# Side-chain chemistry at a nanobody interface with a leucine-rich repeat protein

The surface covered by the binder lay near the C-terminal end of the target sequence, where a helix, a short loop and neighbouring strands presented a mixture of charged and hydrophobic side chains. The target was a leucine-rich repeat domain-containing protein from Lachnospiraceae, and the binder was a nanobody of 124 residues.

Target sequence: MSDQLNEIGDRAFFGCGSLDLLIIPDSVTKIGQDAFTGTNKQFIIQCSFGSYAEEYARKNKIKYQLV

Starting nanobody: QVQLQESGGGLVQAGGSLRLSCATSTHTLRITIMAWFRQAPGKEREFVAVLRLSDGSTDYANSVKNRFTISRDNAKNTVYLQMNSLKPEDTAVYYCAASEVYSEDTSVSEFTNWGQGTQVTVSS

The two are predicted to dock like this:
Amino acid sequence: MSDQLNEIGDRAFFGCGSLDLLIIPDSVTKIGQDAFTGTNKQFIIQCSFGSYAEEYARKNKIKYQLV
Amino acid sequence: QVQLQESGGGLVQAGGSLRLSCATSTHTLRITIMAWFRQAPGKEREFVAVLRLSDGSTDYANSVKNRFTISRDNAKNTVYLQMNSLKPEDTAVYYCAASEVYSEDTSVSEFTNWGQGTQVTVSS
């Protein structure tokens, strides 16, 4: 992960049905509109406890694991 | 992996109460959801209750709502099922289940770690 990654843009992974797993670092504090719309049902975000990504995944009903 | 051990099952008369315990054994707290399921003879394993550890939210099967309560004791890494107003229909093997993957779905397939089960028998 680049230490430059602070956000995931609108529709960044829109329709990515082959995406099974994404590690989202603590540096990410913004995730755009529809960023993960259309990903497959088994898609999992890996993130840290208490991170923005964890809260985002929970609120958007995306599966996640704590790493 | 996460090790789960149920206890507290037994024989109880209808109208009685019983409290089940599920102890977890893990060096890191990566569990995101914990649940109870049950299986009566000749039936499929069915959902009873879930506790989502991130926010403490719970959900229950309609058949046990307002009679059963799922709760936890973080100091002991233990999840409980308080079962009140027990009926013969509650007779089953009760299983504790857990997942390290957070999901809103309570299907059996969403849980990767299972205890061995504890028998609850409710007599008339």
């Amino acid at each position: 992960m680049s230490d430059q990654l602070n956000e995931i843009g609108d529709r960044a992974f829109f329709g990515c049905g082959s995406l099974d797993l994404l590690i989202i670092p603590d540096s990410v504090t913004k995730i755009g509109q529809d960023a993960f719309t259309g990903t497959n049902k088994q898609f999992i975000i890996q993130c840290s406890f208490g991170s923005y990504a964890e809260e985002y995944a929970r609120k958007n009903k995306i599966k996640y694991q704590l790493v | 992996q996460v090790q789960l051990q149920e206890s507290g099952g037994g024989l109880v008369q209808a109208g009685g109460s019983l409290r089940l315990s599920c102890a977890t054994s893990t060096h890191t707290l990566r569990i995101t959801i914990m649940a109870w399921f049950r299986q009566a003879p000749g039936k499929e394993r069915e959902f009873v209750a879930v506790l989502r550890l991130s926010d403490g939210s719970t959900d229950y099967a309609n058949s046990v709502k307002n009679r059963f309560t799922i709760s936890r004791d973080n100091a002991k890494n233990t999840v409980y099922l308080q079962m009140n107003s027990l009926k013969p229909e509650d007779t089953a093997v009760y299983y504790c289940a857990a997942s390290e993957v957070y999901s809103e779905d309570t299907s059996v397939s969403e849980f990767t770690n299972w205890g061995q089960g504890t028998q609850v028998t409710v007599s008339s």

All structures and binding outcomes were computational estimates, and none was measured. Numbering runs sequentially along each chain rather than following an antibody scheme.

Initially, CDR3 made most of the contacts. Its Val101 rested against target Ile44, Lys63 and Gln65, while Tyr102 lay against target Arg58 and Tyr64 and shared a backbone hydrogen bond with the latter. Binder Ser103 and Glu104 met target Lys63 and Lys61, respectively, and binder Glu110 formed a salt bridge with Lys63. In CDR1, Thr32 touched target Leu66. Each candidate was built from, and compared with, the current lead, beginning with this design.

## 1. R30V and S54N

With R30V and S54N in place, the binder was predicted to underperform the current lead. In CDR1, Val30 only grazed target Leu66, as arginine had. In CDR2, Ser54 had skimmed target Glu54, Arg58 and Tyr64, whereas Asn54 hydrogen-bonded to Glu54 and Tyr64. Binder Glu104, however, lost contact with target Lys61. The new bonds may not have repaid the cost of stripping water from polar groups. Neither edit was kept.

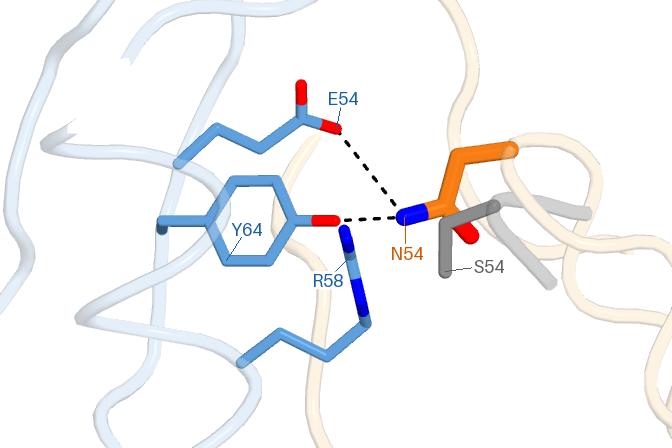
Binder edit S54N is shown beside target Glu54, Arg58 and Tyr64, with the old side chain gray, the new one orange and the target residues blue. The close-ups each come from a single predicted structure, whose polar contacts are dashed; the text goes by what most predictions agree on, which may be fewer bonds.

## 2. E104Y and E110W

E104Y and E110W left the modelled hold on the target about as it was. In CDR3, Tyr104 lay against target Lys61 just as glutamate had. Trp110 gave up the salt bridge to target Lys63 and instead spread across Gln42, Ile44 and Lys63. Broader packing may have offset the lost charge pair. The current lead was retained.

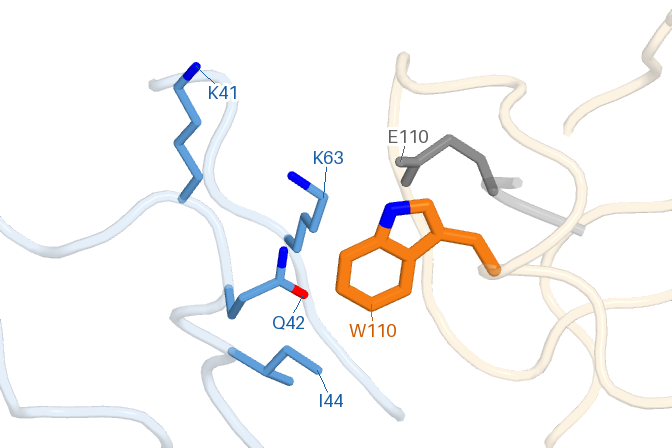
Binder edit E110W is shown with target Lys41, Gln42, Ile44 and Lys63.

## 3. S54N and E104D

Once S54N was combined with E104D, binding was expected to decrease. Binder Asn54 again hydrogen-bonded to target Glu54 and Tyr64, and Asp104 replaced simple packing against target Lys61 with a salt bridge. Binder Thr32 meanwhile lost target Leu66. Added polar contacts had again brought no net gain, casting suspicion on Asn54 without isolating it, and the pair was discarded.

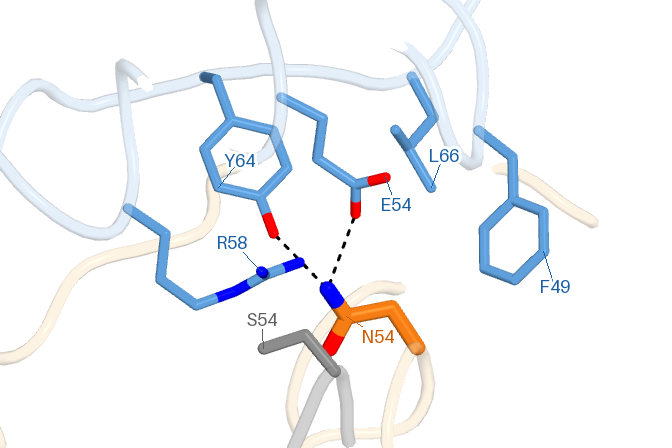
Binder edit S54N is shown with target Phe49, Glu54, Arg58, Tyr64 and Leu66.

## 4. S54A and E100L

S54A and E100L together strengthened predicted binding. Binder Ala54 settled against target Arg58, which serine had only brushed; a methyl group plausibly suited the hydrocarbon stem of that arginine. In CDR3, Leu100 removed a charge but stayed peripheral, grazing target Leu66 as well as Tyr64 and Gln65. Binder Arg30 also came to rest against Leu66. The contributions could not be separated, and both edits entered the current lead.

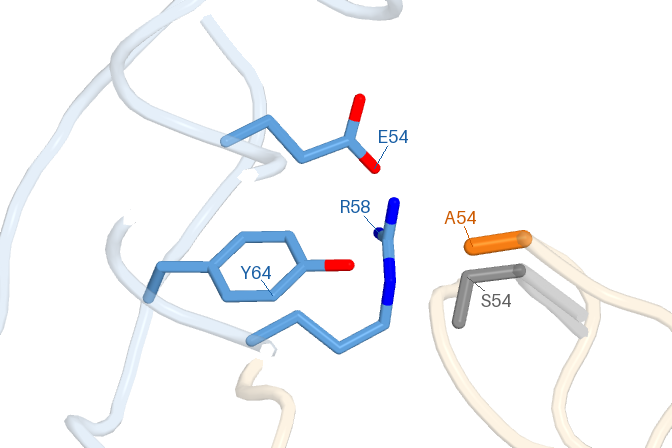
Binder edit S54A is shown with target Glu54, Arg58 and Tyr64.

## 5. L100V and Y102F

Carrying L100V and Y102F, the binder appeared in the model to fall behind the current lead. Val100 remained at the fringe of target Tyr64, Gln65 and Leu66. Phe102 lacked the tyrosine hydroxyl but preserved the packing against target Arg58 and Tyr64, along with the backbone hydrogen bond. The contacts did not explain the decline, and neither edit was retained.

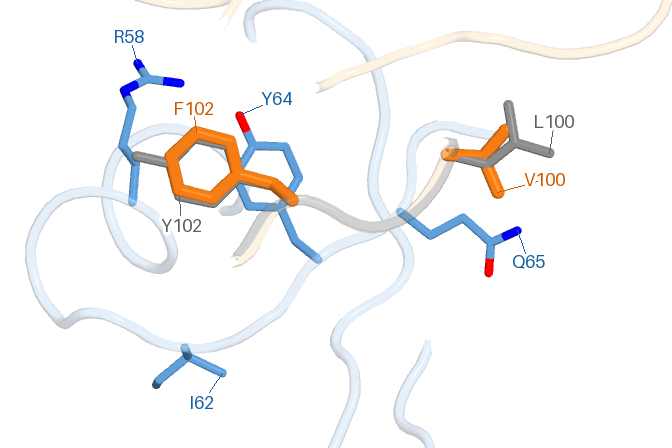
Binder edits Y102F and L100V are shown with target Arg58, Ile62, Tyr64 and Gln65.

## 6. G56S and V101I

After G56S and V101I, the computed hold on the target was essentially unchanged. Position 56 in CDR2 made no lasting target contact as either glycine or serine. Binder Ile101 kept valine's contacts with target Ile44 and Lys63 but lost Gln65. A slightly larger branched side chain thus seemed tolerable, and the current lead stood.

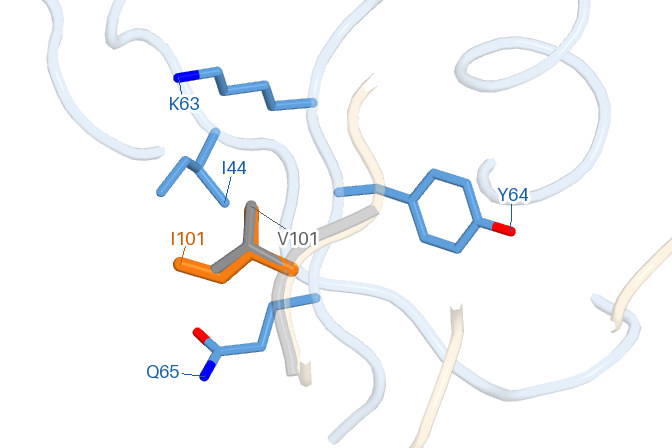
Binder edit V101I is shown with target Ile44, Lys63, Tyr64 and Gln65.

## 7. Y102N and S103T

For the candidate bearing Y102N and S103T, binding was expected to fall. Binder Asn102 retained both packing and backbone bonding with target Tyr64 but no longer reached Arg58. Thr103 touched target Lys63 as serine had. Aromatic rings pair well with arginine, so removing the ring offered a plausible explanation. Both edits were dropped.

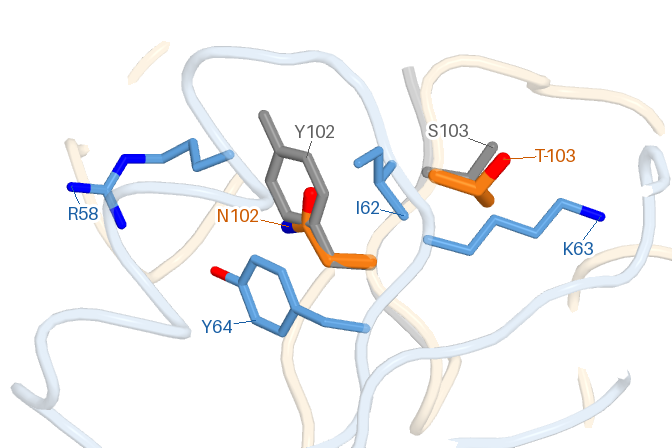
Binder edits Y102N and S103T are shown with target Arg58, Ile62, Lys63 and Tyr64.

## 8. I33V and Y102W

I33V and Y102W greatly strengthened predicted binding. Position 33 in CDR1 had no persistent target contact before or after. Binder Trp102 preserved tyrosine's interactions with target Arg58 and Tyr64, including the backbone bond, and extended to Lys61 and Ile62 in the loop. Binder Glu104 also gained a salt bridge to Lys61. The larger indole ring probably filled the space between helix and strand more completely, although an indirect effect of Val33 remained possible. This candidate became the current lead.

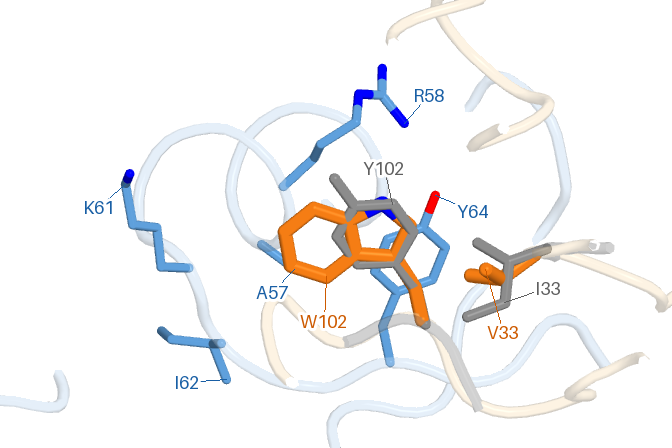
Binder edits Y102W and I33V are shown with target Ala57, Arg58, Lys61, Ile62 and Tyr64.

## 9. D55E and L100P

With D55E and L100P in place, the binder was predicted to match the current lead. In CDR2, the longer Glu55 packed and formed a salt bridge with target Arg58, which aspartate had scarcely reached. Binder Pro100 still grazed target Tyr64 and Gln65, but not Leu66. The salt bridge may have been worth little in water, or proline may have cancelled its benefit. Neither edit was adopted.

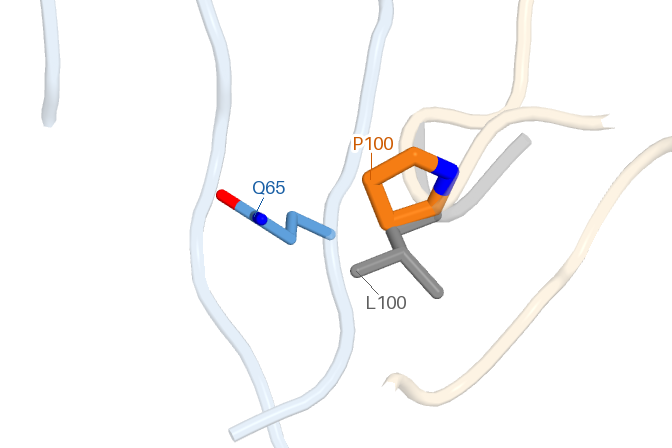
Binder edit L100P is shown with target Gln65.

## 10. W102F and S103T

W102F and S103T left the modelled hold on the target far looser. Binder Phe102 kept target Arg58, Tyr64 and the backbone bond but surrendered Lys61 and Ile62, while Thr103 maintained serine's contact with target Lys63. The smaller ring was the likelier cause, although threonine had now appeared in two weakened candidates and could have contributed. The pair was rejected.

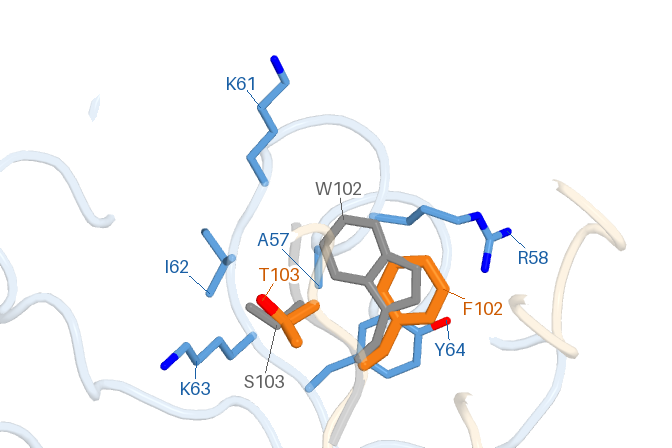
Binder edits W102F and S103T are shown with target Ala57, Arg58, Lys61, Ile62, Lys63 and Tyr64.

## 11. D55F and L100K

On introducing D55F and L100K, binding was expected to decrease. Binder Phe55 lay against target Arg58 more closely than aspartate had, and Lys100, like leucine, only skimmed target Tyr64, Gln65 and Leu66. The salt bridge between binder Glu104 and target Lys61 disappeared. Replacing an acid and adding a base may have been unfavourable opposite a surface rich in lysine and arginine. The current lead was kept.

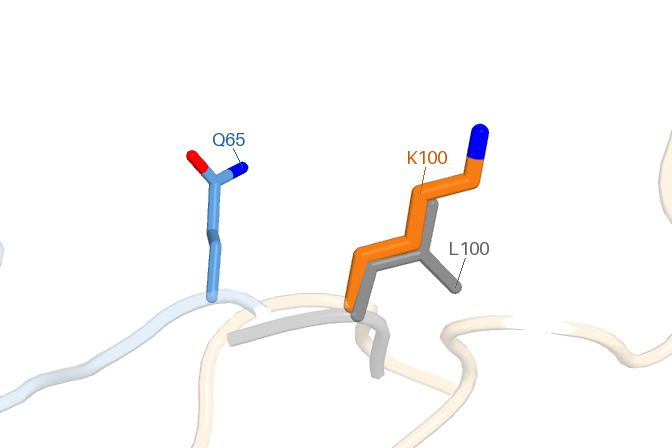
Binder edit L100K is shown with target Gln65.

## 12. L29I and R30F

L29I and R30F in CDR1 left predicted binding about level. Ile29 brushed target Leu66 as leucine had. Phe30 retained packing with Leu66 and added target Val67, but lost the hydrogen bond from arginine to the Leu66 backbone. Binder Glu104 again lost its salt bridge to target Lys61. Gains and losses may have balanced, and neither edit was carried forward.

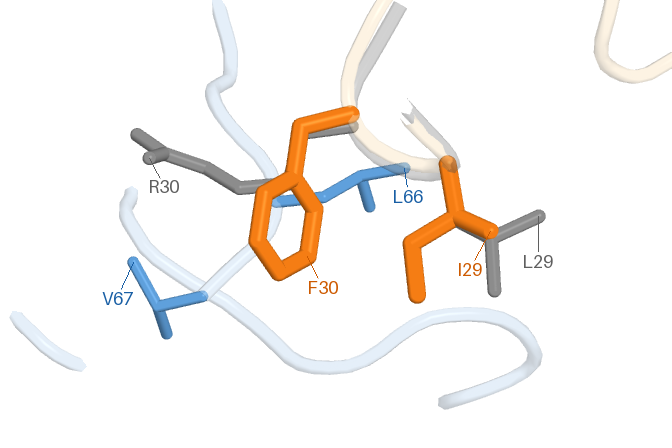
Binder edits R30F and L29I are shown with target Leu66 and Val67.

## 13. A54S and V101G

With A54S and V101G, the binder was computed to fall far short of the current lead. No reliable bound arrangement emerged, so the new contacts could not be assessed. Binder Ala54 had only lightly touched the target in this comparison, whereas Val101 had rested against target Ile44, Lys63 and Gln65. Glycine removed that side chain and may have made CDR3 more flexible, though serine could have shared the blame. Both edits were discarded.

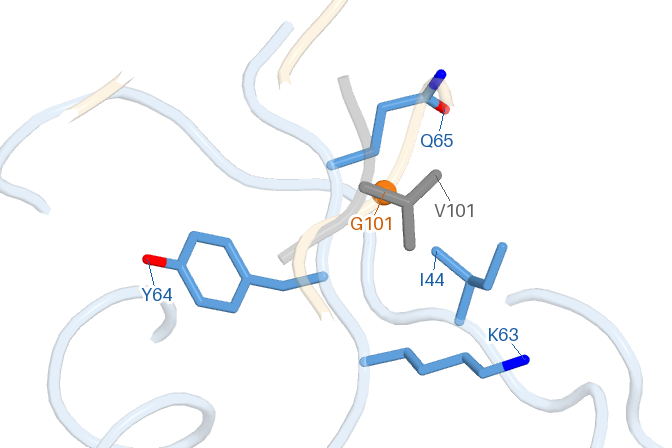
Binder edit V101G is shown with target Ile44, Lys63, Tyr64 and Gln65.

## 14. T32L and E104T

T32L and E104T tightened the predicted hold on the target. Binder Leu32 kept threonine's contact with target Leu66 and also reached Tyr64, placing a longer, nonpolar side chain against a hydrophobic part of the strand. Binder Thr104 still touched target Lys61 but could not form glutamate's salt bridge, which therefore seemed dispensable. Both edits passed into the current lead.

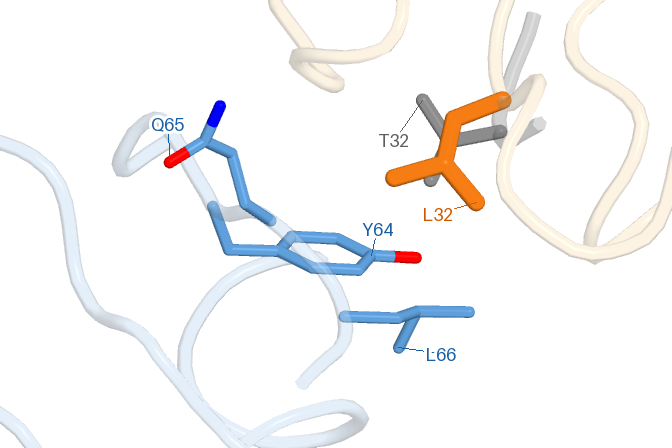
Binder edit T32L is shown with target Tyr64, Gln65 and Leu66.

## 15. L32F and A54S

Once L32F and A54S were made, binding was expected to drop sharply. Binder Phe32 met the same target residues as leucine, Tyr64 and Leu66, while Ser54 lost alanine's packing against target Arg58 and found no stable replacement. Both candidates restoring serine had fared much worse, which suggested a preference for alanine, although a poor fit of the rigid phenyl ring was also possible. The edits were not kept.

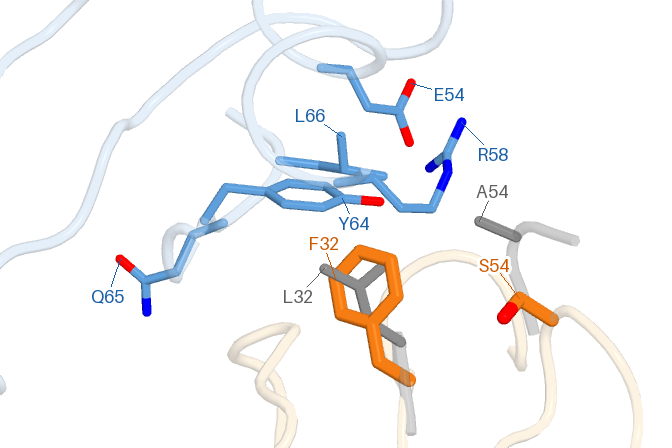
Binder edits L32F and A54S are shown with target Glu54, Arg58, Tyr64, Gln65 and Leu66.

## 16. V101I and W102Y

V101I and W102Y weakened predicted binding. Binder Ile101 reproduced valine's contacts with target Ile44, Lys63 and Gln65. Tyr102 retained target Arg58, Tyr64 and the backbone bond but withdrew from Lys61 and Ile62, while binder Asp55 moved against Arg58. Because isoleucine had seemed tolerable earlier, the loss of tryptophan was the more probable cause. The current lead remained in place.

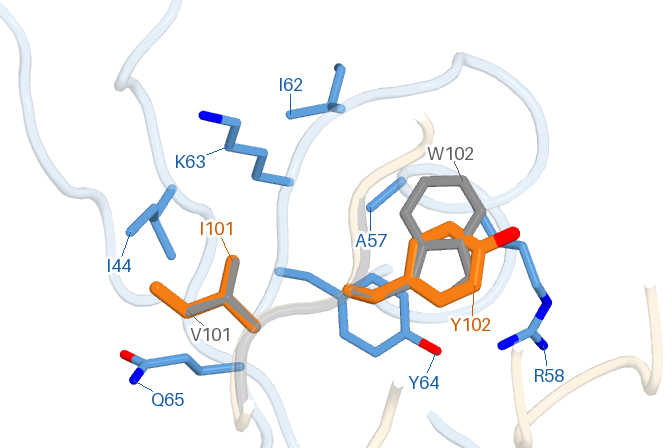
Binder edits W102Y and V101I are shown with target Ile44, Ala57, Arg58, Ile62, Lys63, Tyr64 and Gln65.

## The resulting design and the preferences of the target

The best design was candidate 14, which carried T32L, I33V, S54A, E100L, Y102W and E104T. It was predicted to bind far better than the starting nanobody, and its interface was modelled with confidence.

Final nanobody: QVQLQESGGGLVQAGGSLRLSCATSTHTLRILVMAWFRQAPGKEREFVAVLRLADGSTDYANSVKNRFTISRDNAKNTVYLQMNSLKPEDTAVYYCAASLVWSTDTSVSEFTNWGQGTQVTVSS

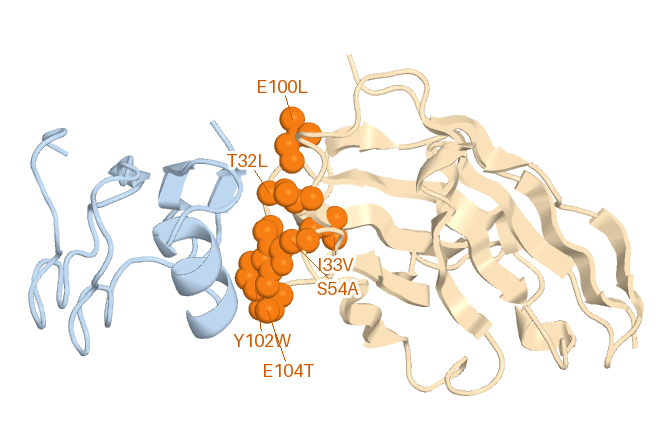
The whole final complex is shown with the target pale blue, the binder pale orange and the side chains that differ from the start as orange spheres.

Because edits came in pairs, preferences at single positions remained inferences. Most clearly, the predictions favoured tryptophan at binder position 102, spanning target Arg58, Lys61, Ile62 and Tyr64 while its backbone bonded to Tyr64. Around it, they favoured valine or isoleucine at 101 against target Ile44 and Lys63, leucine at 32 against target Tyr64 and Leu66, and alanine at 54 beside target Arg58. Binder Ser103, Thr104 and Glu110 completed the interface along target Lys61 and Lys63, although neither 104 nor 110 appeared to require a charge.

The predictions disfavoured candidates with smaller side chains at binder position 102, glycine at 101, or serine or asparagine at 54. Phenylalanine at 32 or 55, lysine at 100 and threonine at 103 also warranted caution, having appeared only in weaker candidates. Overall, the predictions favoured well-fitted aromatic and aliphatic packing on this surface over additional hydrogen bonds and salt bridges.